Engineer: The target is a bacterial adenosylcobinamide kinase, an enzyme of vitamin B12 biosynthesis. Its sequence is: MPNVIYVTGGARSGKSTFALQLSARYDKRVFLATAEPFDNEMQWRIGKHQEERGEQFTTVEEPLYLDQALRKLPTGTGVVLLDCLTVWAGNLMHYFEEKGEGEIDRVIECFLDVLRHPPCDIILVSNEVGMGIVPENAMARRFRDRAGIINQKVASIATEAWLLCSGLPLKLK

The starting design is a 65-residue minibinder: GPTVEDVKKQMNDDERKYFRKLLSKISDKEVEGFYDYVYDILGDDDDDWISVKKFLRLLERFINA

Folding the sequences together gives this model.
């Protein structure tokens, strides 16, 4: 069975660096970016970062339907580095707000189904958003709750889980 | 990253006027809460970026929440 490796931590914890280090043992790598593609200036910034990573990764941009992206990987892909679940949670709330929680739940479950039978090794980066001060705004609270639930469900499926604290990895499972 | 400052620099005059209008509807404390929310949803990547359109729509929804 392919490995599903969950990597989490706070801001500037070193989690992205650690995830990149984990991916280094693979030849054919996909970077699955949950950030949205943008206009000409953003395309320049994306191109610069892809140039820095693209020598080692094929980049796939998918802000919403992660299950579909994982089913369409280039042949022979050894690992996917998914960055990140926190941005993905925000995207879901942003684009499906008017369609309701049922649609958000369905999209999440489609992704979790792929993680249970992954096409290759997957490294997922997320953020521990619930450790801070509870926001007064209802939308901000809903985001924290949603992101936390996604993190719990993903970590439950993962074969390994890591917490990055001040650049130091702690294996959780 | 420095997303608020970067977004402000990218606003045209109409977007900046609209941004000021939106900010006038909420307190300084609520503005601080919005910036915290934006930082939470952008994750921890130094390459973080948000478009002016998304930023303003998030602020609209934040105000009405």
């Amino acid at each position: 069975m392919p490995n599903v490796i969950y990597v989490t931590g706070g801001a500037r914890s070193g989690k992205s660096t650690f995830a990149l280090q984990l991916s280094a043992r693979y030849d054919k790598r996909v970077f699955l970016a949950t950030a949205e593609p943008f206009d000409n200036e953003m395309q320049w910034r994306i191109g610069k970062h892809q140039e820095e990573r693209g020598e080692q990764f094929t980049t796939v941009e998918e802000p919403l339907y992660l299950d579909q992206a994982l089913r369409k990987l280039p042949t022979g892909t050894g690992v996917v580095l998914l960055d990140c679940l926190t941005v993905w949670a925000g995207n879901l709330m942003h684009y499906f707000e008017e369609k309701g929680e049922g649609e958000i739940d369905r999209v999440i479950e489609c992704f979790l189904d792929v993680l249970r039978h992954p096409p290759c090794d997957i490294i997922l980066v997320s953020n521990e958003v619930g450790m801070g001060i509870v926001p007064e705004n209802a939308m901000a609270r809903r985001f924290r709750d949603r992101a936390g639930i996604i993190n719990q469900k993903v970590a439950s499926i993962a074969t390994e889980a890591w917490l990055l604290c001040s650049g130091l990895p702690l294996k959780l499972k | 990253g420095p997303t608020v400052e970067d977004v402000k620099k990218q606003m045209n005059d109409d977007e900046r006027k609209y941004f000021r209008k939106l900010l006038s509807k909420i307190s300084d404390k609520e503005v601080e809460g919005f910036y915290d929310y934006v930082y939470d949803i952008l994750g921890d990547d130094d390459d973080d970026w948000i478009s002016v359109k998304k930023f303003l729509r998030l602020l609209e929804r934040f105000i009405n929440a």

Where does it sit?

Analyst: Across target helices and loops, including a hydrophobic patch at Met139 and Phe143 and a polar region around Glu36, Asn91 and His94. The complexes are models, and every binding outcome is a prediction drawn from them, not a measurement.

Engineer: Call the best binder so far the template. Would giving it glutamate in place of Asp47 and histidine in place of Phe62 mature its affinity?

Analyst: No, predicted affinity erodes. Loop residue Asp47 bonds with target His49 and Arg53, while Phe62 rests against target Asn137 and Met139. The variant has no reliable pose, and neither mutation can be blamed separately.

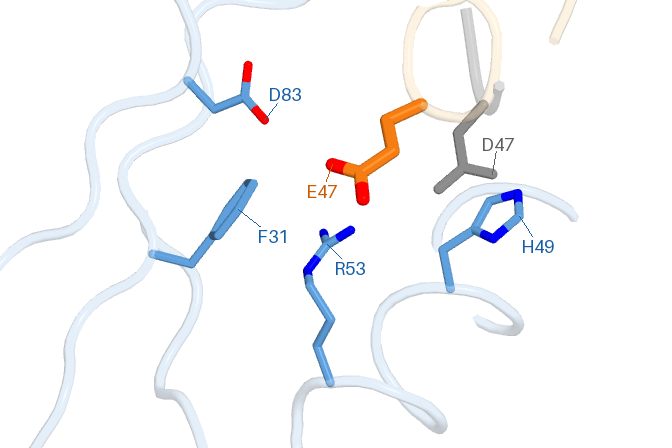
Glutamate (orange) in place of Asp47 (gray), overlaid on the template's pose, with target His49 and Arg53 (blue). Here and below, any dashes link polar atoms that lie close in one sampled model; the discussion ignores those that don't recur across predictions.

Engineer: Does valine in place of Arg61 make a stronger binder?

Analyst: No, it is predicted to be weaker. From helix 4, Arg61 hydrogen-bonds to target His94 and forms a salt bridge with target Glu97. Valine's short, nonpolar side chain can do neither, probably explaining the variant's uncertain placement.

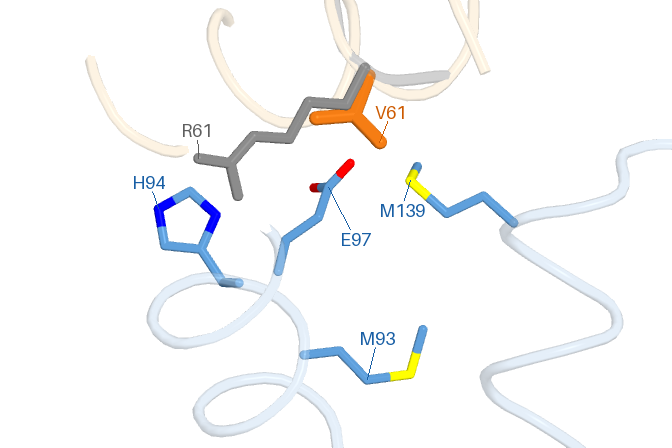
Valine in place of Arg61, overlaid on the template's pose, with target His94, Glu97 and Met139.

Engineer: With threonine in place of Ala65, does it bind more tightly?

Analyst: No, predicted binding is essentially unchanged. This terminal residue keeps its contact with target Met139 and adds neighboring Ala138, to no evident benefit.

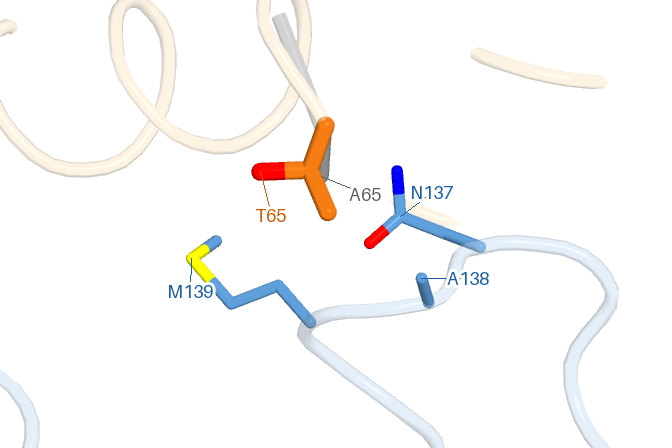
Threonine in place of Ala65, with target Ala138 and Met139.

Engineer: Does threonine in place of Phe62 bring stronger binding?

Analyst: No, modeled binding weakens, and the pose becomes uncertain. Threonine is probably too small to reproduce this helix 4 ring's packing against target Asn137 and Met139.

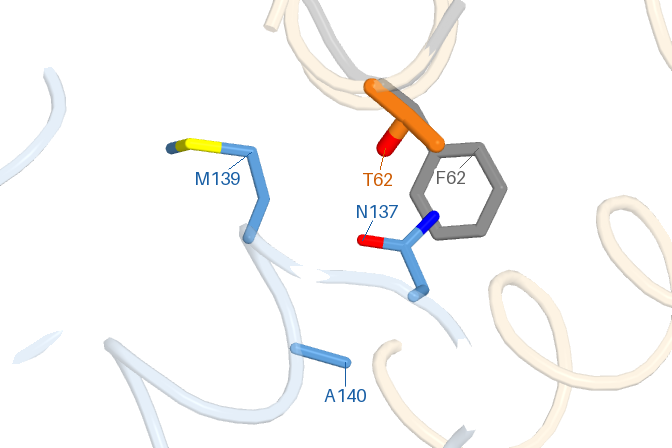
Threonine in place of Phe62, with target Asn137 and Met139.

Engineer: Is isoleucine in place of both Lys29 and Leu42 an improvement?

Analyst: No, a predicted step backward, without a dependable pose. In helix 3, Lys29 pairs with target Glu136, whereas Leu42 only grazes target Val87. Losing the salt bridge is a plausible cause, though either mutation could contribute.

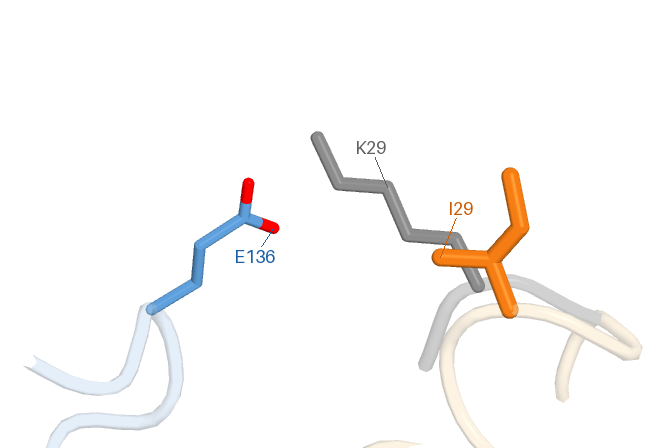
Isoleucine in place of Lys29, with target Glu136.

Engineer: Would leucine in place of Lys54 mature affinity?

Analyst: No, computed affinity drops. Lys54, in helix 4, forms a salt bridge with target Glu36 and a hydrogen bond with target Asn91. The variant cannot be placed reliably, presumably because leucine satisfies neither polar partner.

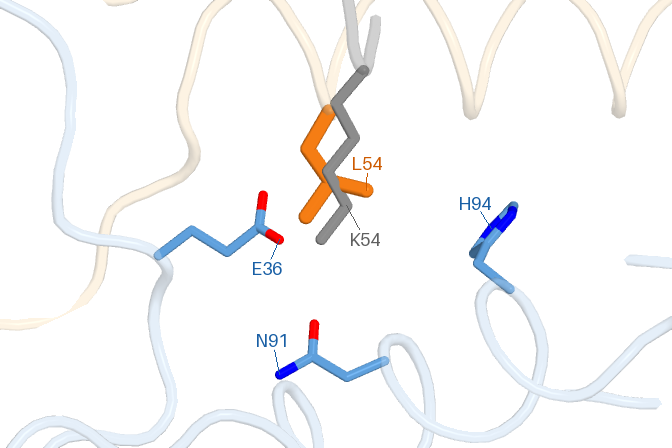
Leucine in place of Lys54, with target Glu36, Asn91 and His94.

Engineer: Is the variant with arginine in place of Asp48 a stronger binder?

Analyst: Yes, it is predicted to be stronger and becomes the template. Asp48 only brushes target Arg45, and the arginine has no steady partner in this model, so contacts don't explain the gain. Reducing the binder loop's dense negative charge may help.

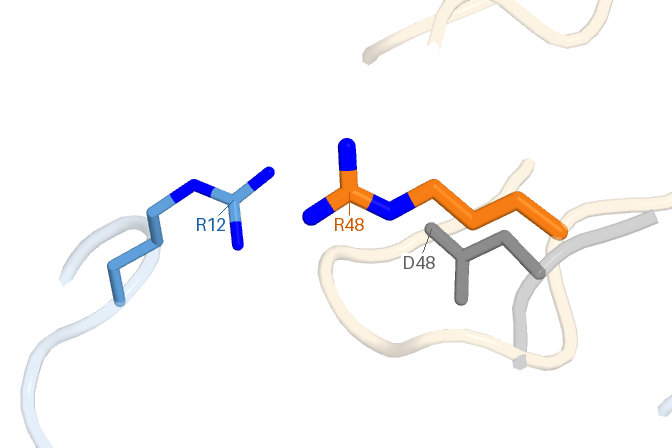
Arginine in place of Asp48, with target Arg12.

Engineer: Does valine in place of Tyr39 tighten binding?

Analyst: No, expected binding stays about the same. Tyr39, in helix 3, hardly reaches target Ala11, and valine makes no lasting contact, so there seems little to lose.

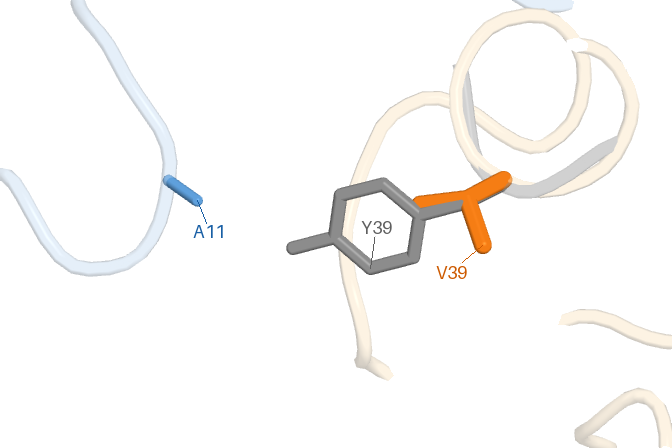
Valine in place of Tyr39, with target Ala11.

Engineer: Do glutamate in place of Tyr39 and lysine in place of Ser51 strengthen binding?

Analyst: No, predicted binding weakens sharply, leaving no trustworthy pose. Loop residue Ser51 lies against target Phe38, where a long, charged lysine may fit poorly. However, tolerating valine at binder position 39 doesn't mean tolerating glutamate.

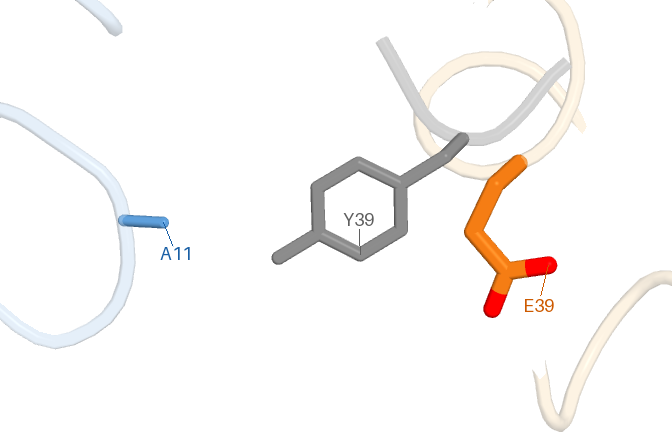
Glutamate in place of Tyr39, overlaid on the template's pose, with target Ala11.

Engineer: Is tyrosine in place of Asp6, with glutamate in place of Leu58, an improvement?

Analyst: Yes, a predicted improvement, and both join the template. In helix 1, Tyr6 meets target Glu41, whereas aspartate had no steady partner. In helix 4, Glu58 hydrogen-bonds to target His94, which leucine only skimmed. Binder Asp47 also gains a salt bridge with target Arg45, and binder Asp45 no longer sits near the like charge of target Asp83. Neither mutation can take sole credit.

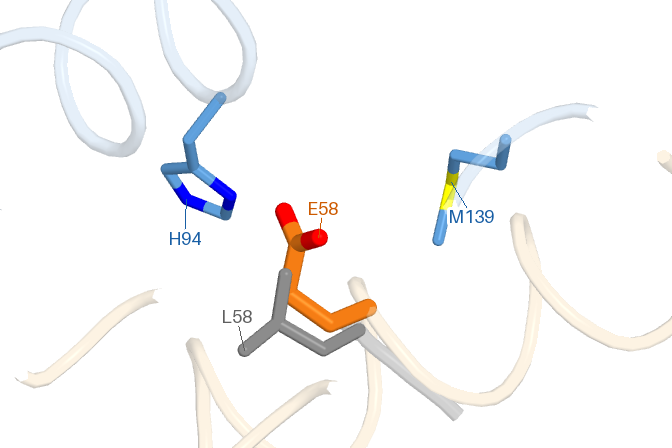
Glutamate in place of Leu58, with target His94 and Met139.

Engineer: Would histidine in place of Lys54 count as affinity-maturing?

Analyst: No, it erodes modeled affinity. Histidine gains a hydrogen bond to target His94 but gives up the bonds to target Glu36 and Asn91. Being shorter and mostly neutral, it appears a poor substitute for lysine.

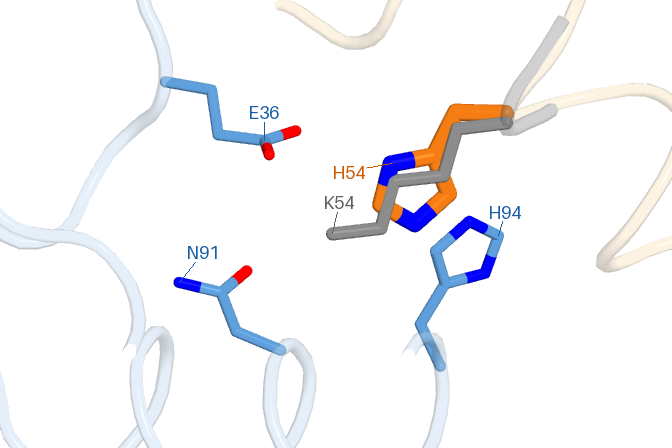
Histidine in place of Lys54, with target Glu36, Asn91 and His94.

Engineer: Does serine in place of both Tyr6 and Asp47 make a stronger binder?

Analyst: No, it is predicted to be far weaker, with no settled pose. Tyr6 contacts target Glu41, and Asp47 pairs with target Arg45. Serine offers neither bulk nor charge, but which loss matters more is unresolved.

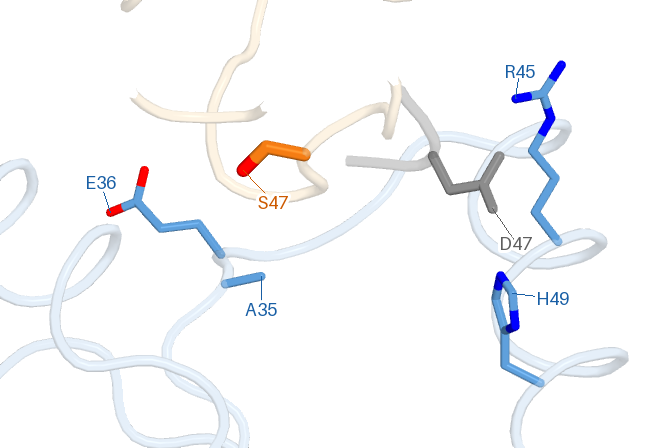
Serine in place of Asp47, overlaid on the template's pose, with target Arg45 and His49.

Engineer: With serine in place of Arg61, is binding tighter?

Analyst: No, computed binding is much weaker, and placement is unreliable. Here Arg61 hydrogen-bonds to the backbone of target His94 and lies along target Glu97 and Met139. Serine is polar but probably lacks the reach.

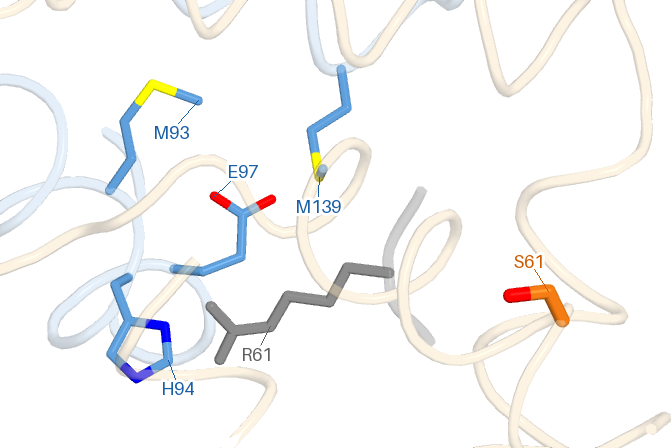
Serine in place of Arg61, overlaid on the template's pose, with target His94, Glu97 and Met139.

Engineer: Does phenylalanine in place of Arg61 bring stronger binding?

Analyst: No, predicted binding falls steeply, again without a convincing pose. Together with valine and serine, this suggests that neither bulk nor polarity alone replaces arginine's combination of length, charge and hydrogen bonding.

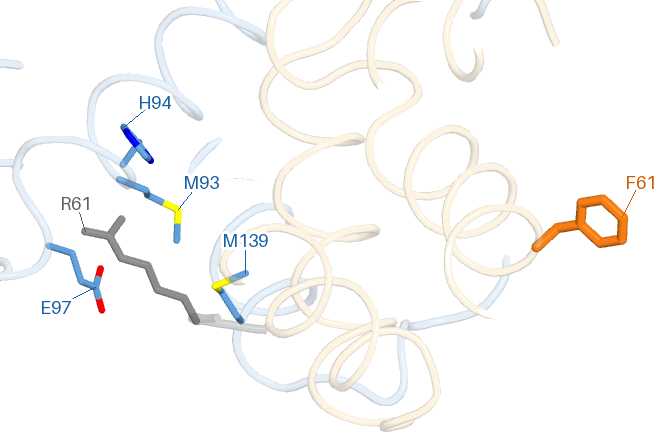
Phenylalanine in place of Arg61, overlaid on the template's pose, with target His94, Glu97 and Met139.

Engineer: Is tryptophan in place of Phe62 an improvement?

Analyst: No, it is predicted to be on par, so phenylalanine stays. Tryptophan preserves the packing and the backbone hydrogen bond to target Asn137. It also reaches target Ala140, while binder Asp40 loses touch with target Phe143. Either large aromatic seems to serve.

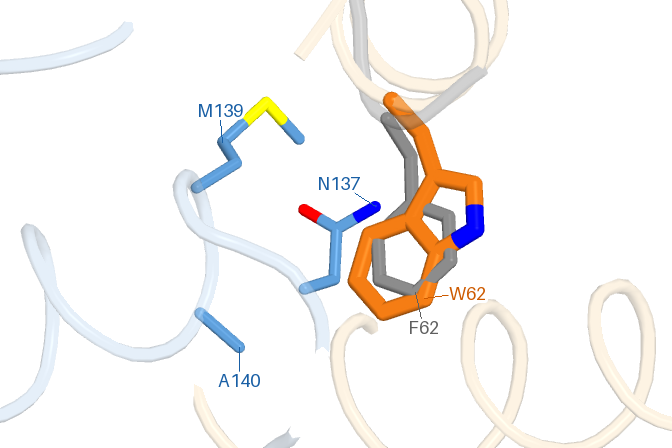
Tryptophan in place of Phe62, with target Asn137, Met139 and Ala140.

Engineer: Would glutamate in place of Tyr37 mature affinity?

Analyst: No, expected affinity erodes severely, and no reliable pose emerges. From helix 3, Tyr37 covers target Met139, Ala140 and Phe143. Glutamate would swap that ring for a charge, which is probably costly to bury against a hydrophobic surface.

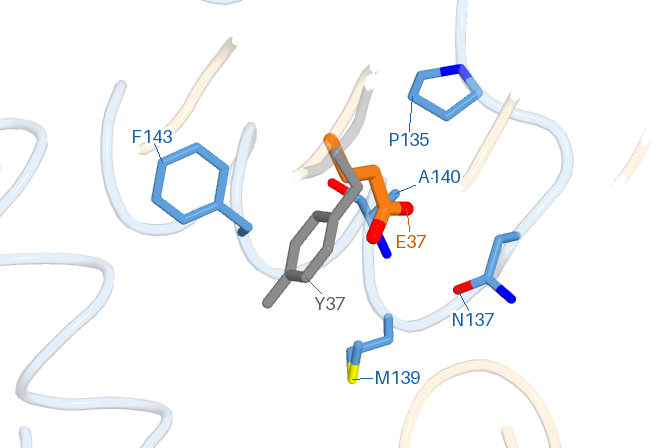
Glutamate in place of Tyr37, overlaid on the template's pose, with target Met139, Ala140 and Phe143.

Engineer: Is the variant with arginine in place of Lys54 a stronger binder?

Analyst: Yes, it is modeled as stronger and becomes the template. Arginine keeps lysine's contacts with target Glu36, Asn91 and His94, and adds a hydrogen bond to the backbone of target Gly90. Its broader charged group likely helps it serve several partners. Nearby, binder Arg57 and Arg61 gain salt bridges with target Glu97, while binder Glu58 and Arg61 lose hydrogen bonds to target His94, and binder Asp40 leaves target Phe143.

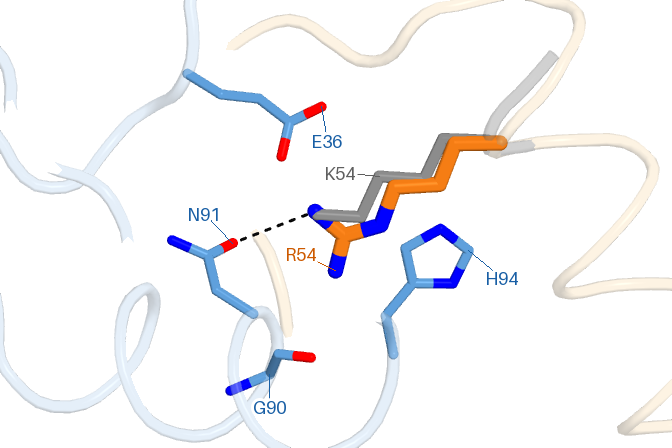
Arginine in place of Lys54, with target Glu36, Gly90, Asn91 and His94.

Engineer: Which design is best overall?

Analyst: The one carrying Tyr6, Arg48, Arg54 and Glu58: GPTVEYVKKQMNDDERKYFRKLLSKISDKEVEGFYDYVYDILGDDDDRWISVKRFLRELERFINA

It is predicted to bind far better than the start, with a confidently modeled interface. In this complex, Tyr6 hydrogen-bonds to target Asp39, and Arg48 pairs with target Asp83 and touches target Val87.

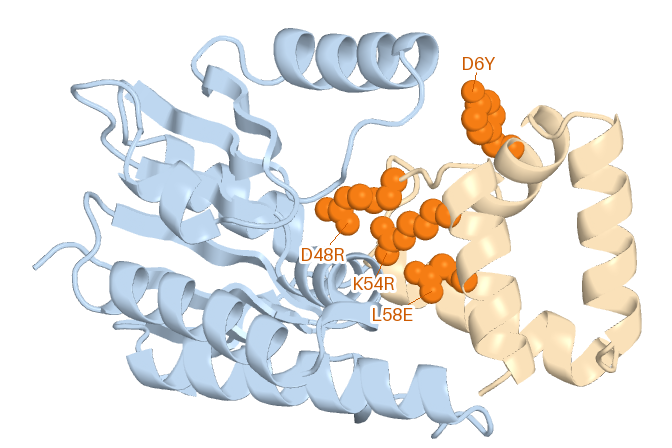
The final complex, with the target pale blue, the binder pale orange and the mutated side chains as orange spheres.

Engineer: What does this target want from a binder?

Analyst: The predictions favor long, positive hydrogen-bond donors at binder positions 54 and 61, preferably arginines, facing target Glu36 and Glu97. They favor aromatics around target Met139: tyrosine at binder position 37, and phenylalanine or tryptophan at 62. Arginine beats aspartate at binder position 48. Support for binder Tyr6, Lys29, Asp47, Ser51 and Glu58 is less direct, since it comes from paired mutations.

Binder positions 39 and 65 allow some variation. The predictions argue against short or nonpolar side chains at 54 and 61, a small one at 62, and a negative charge at 37.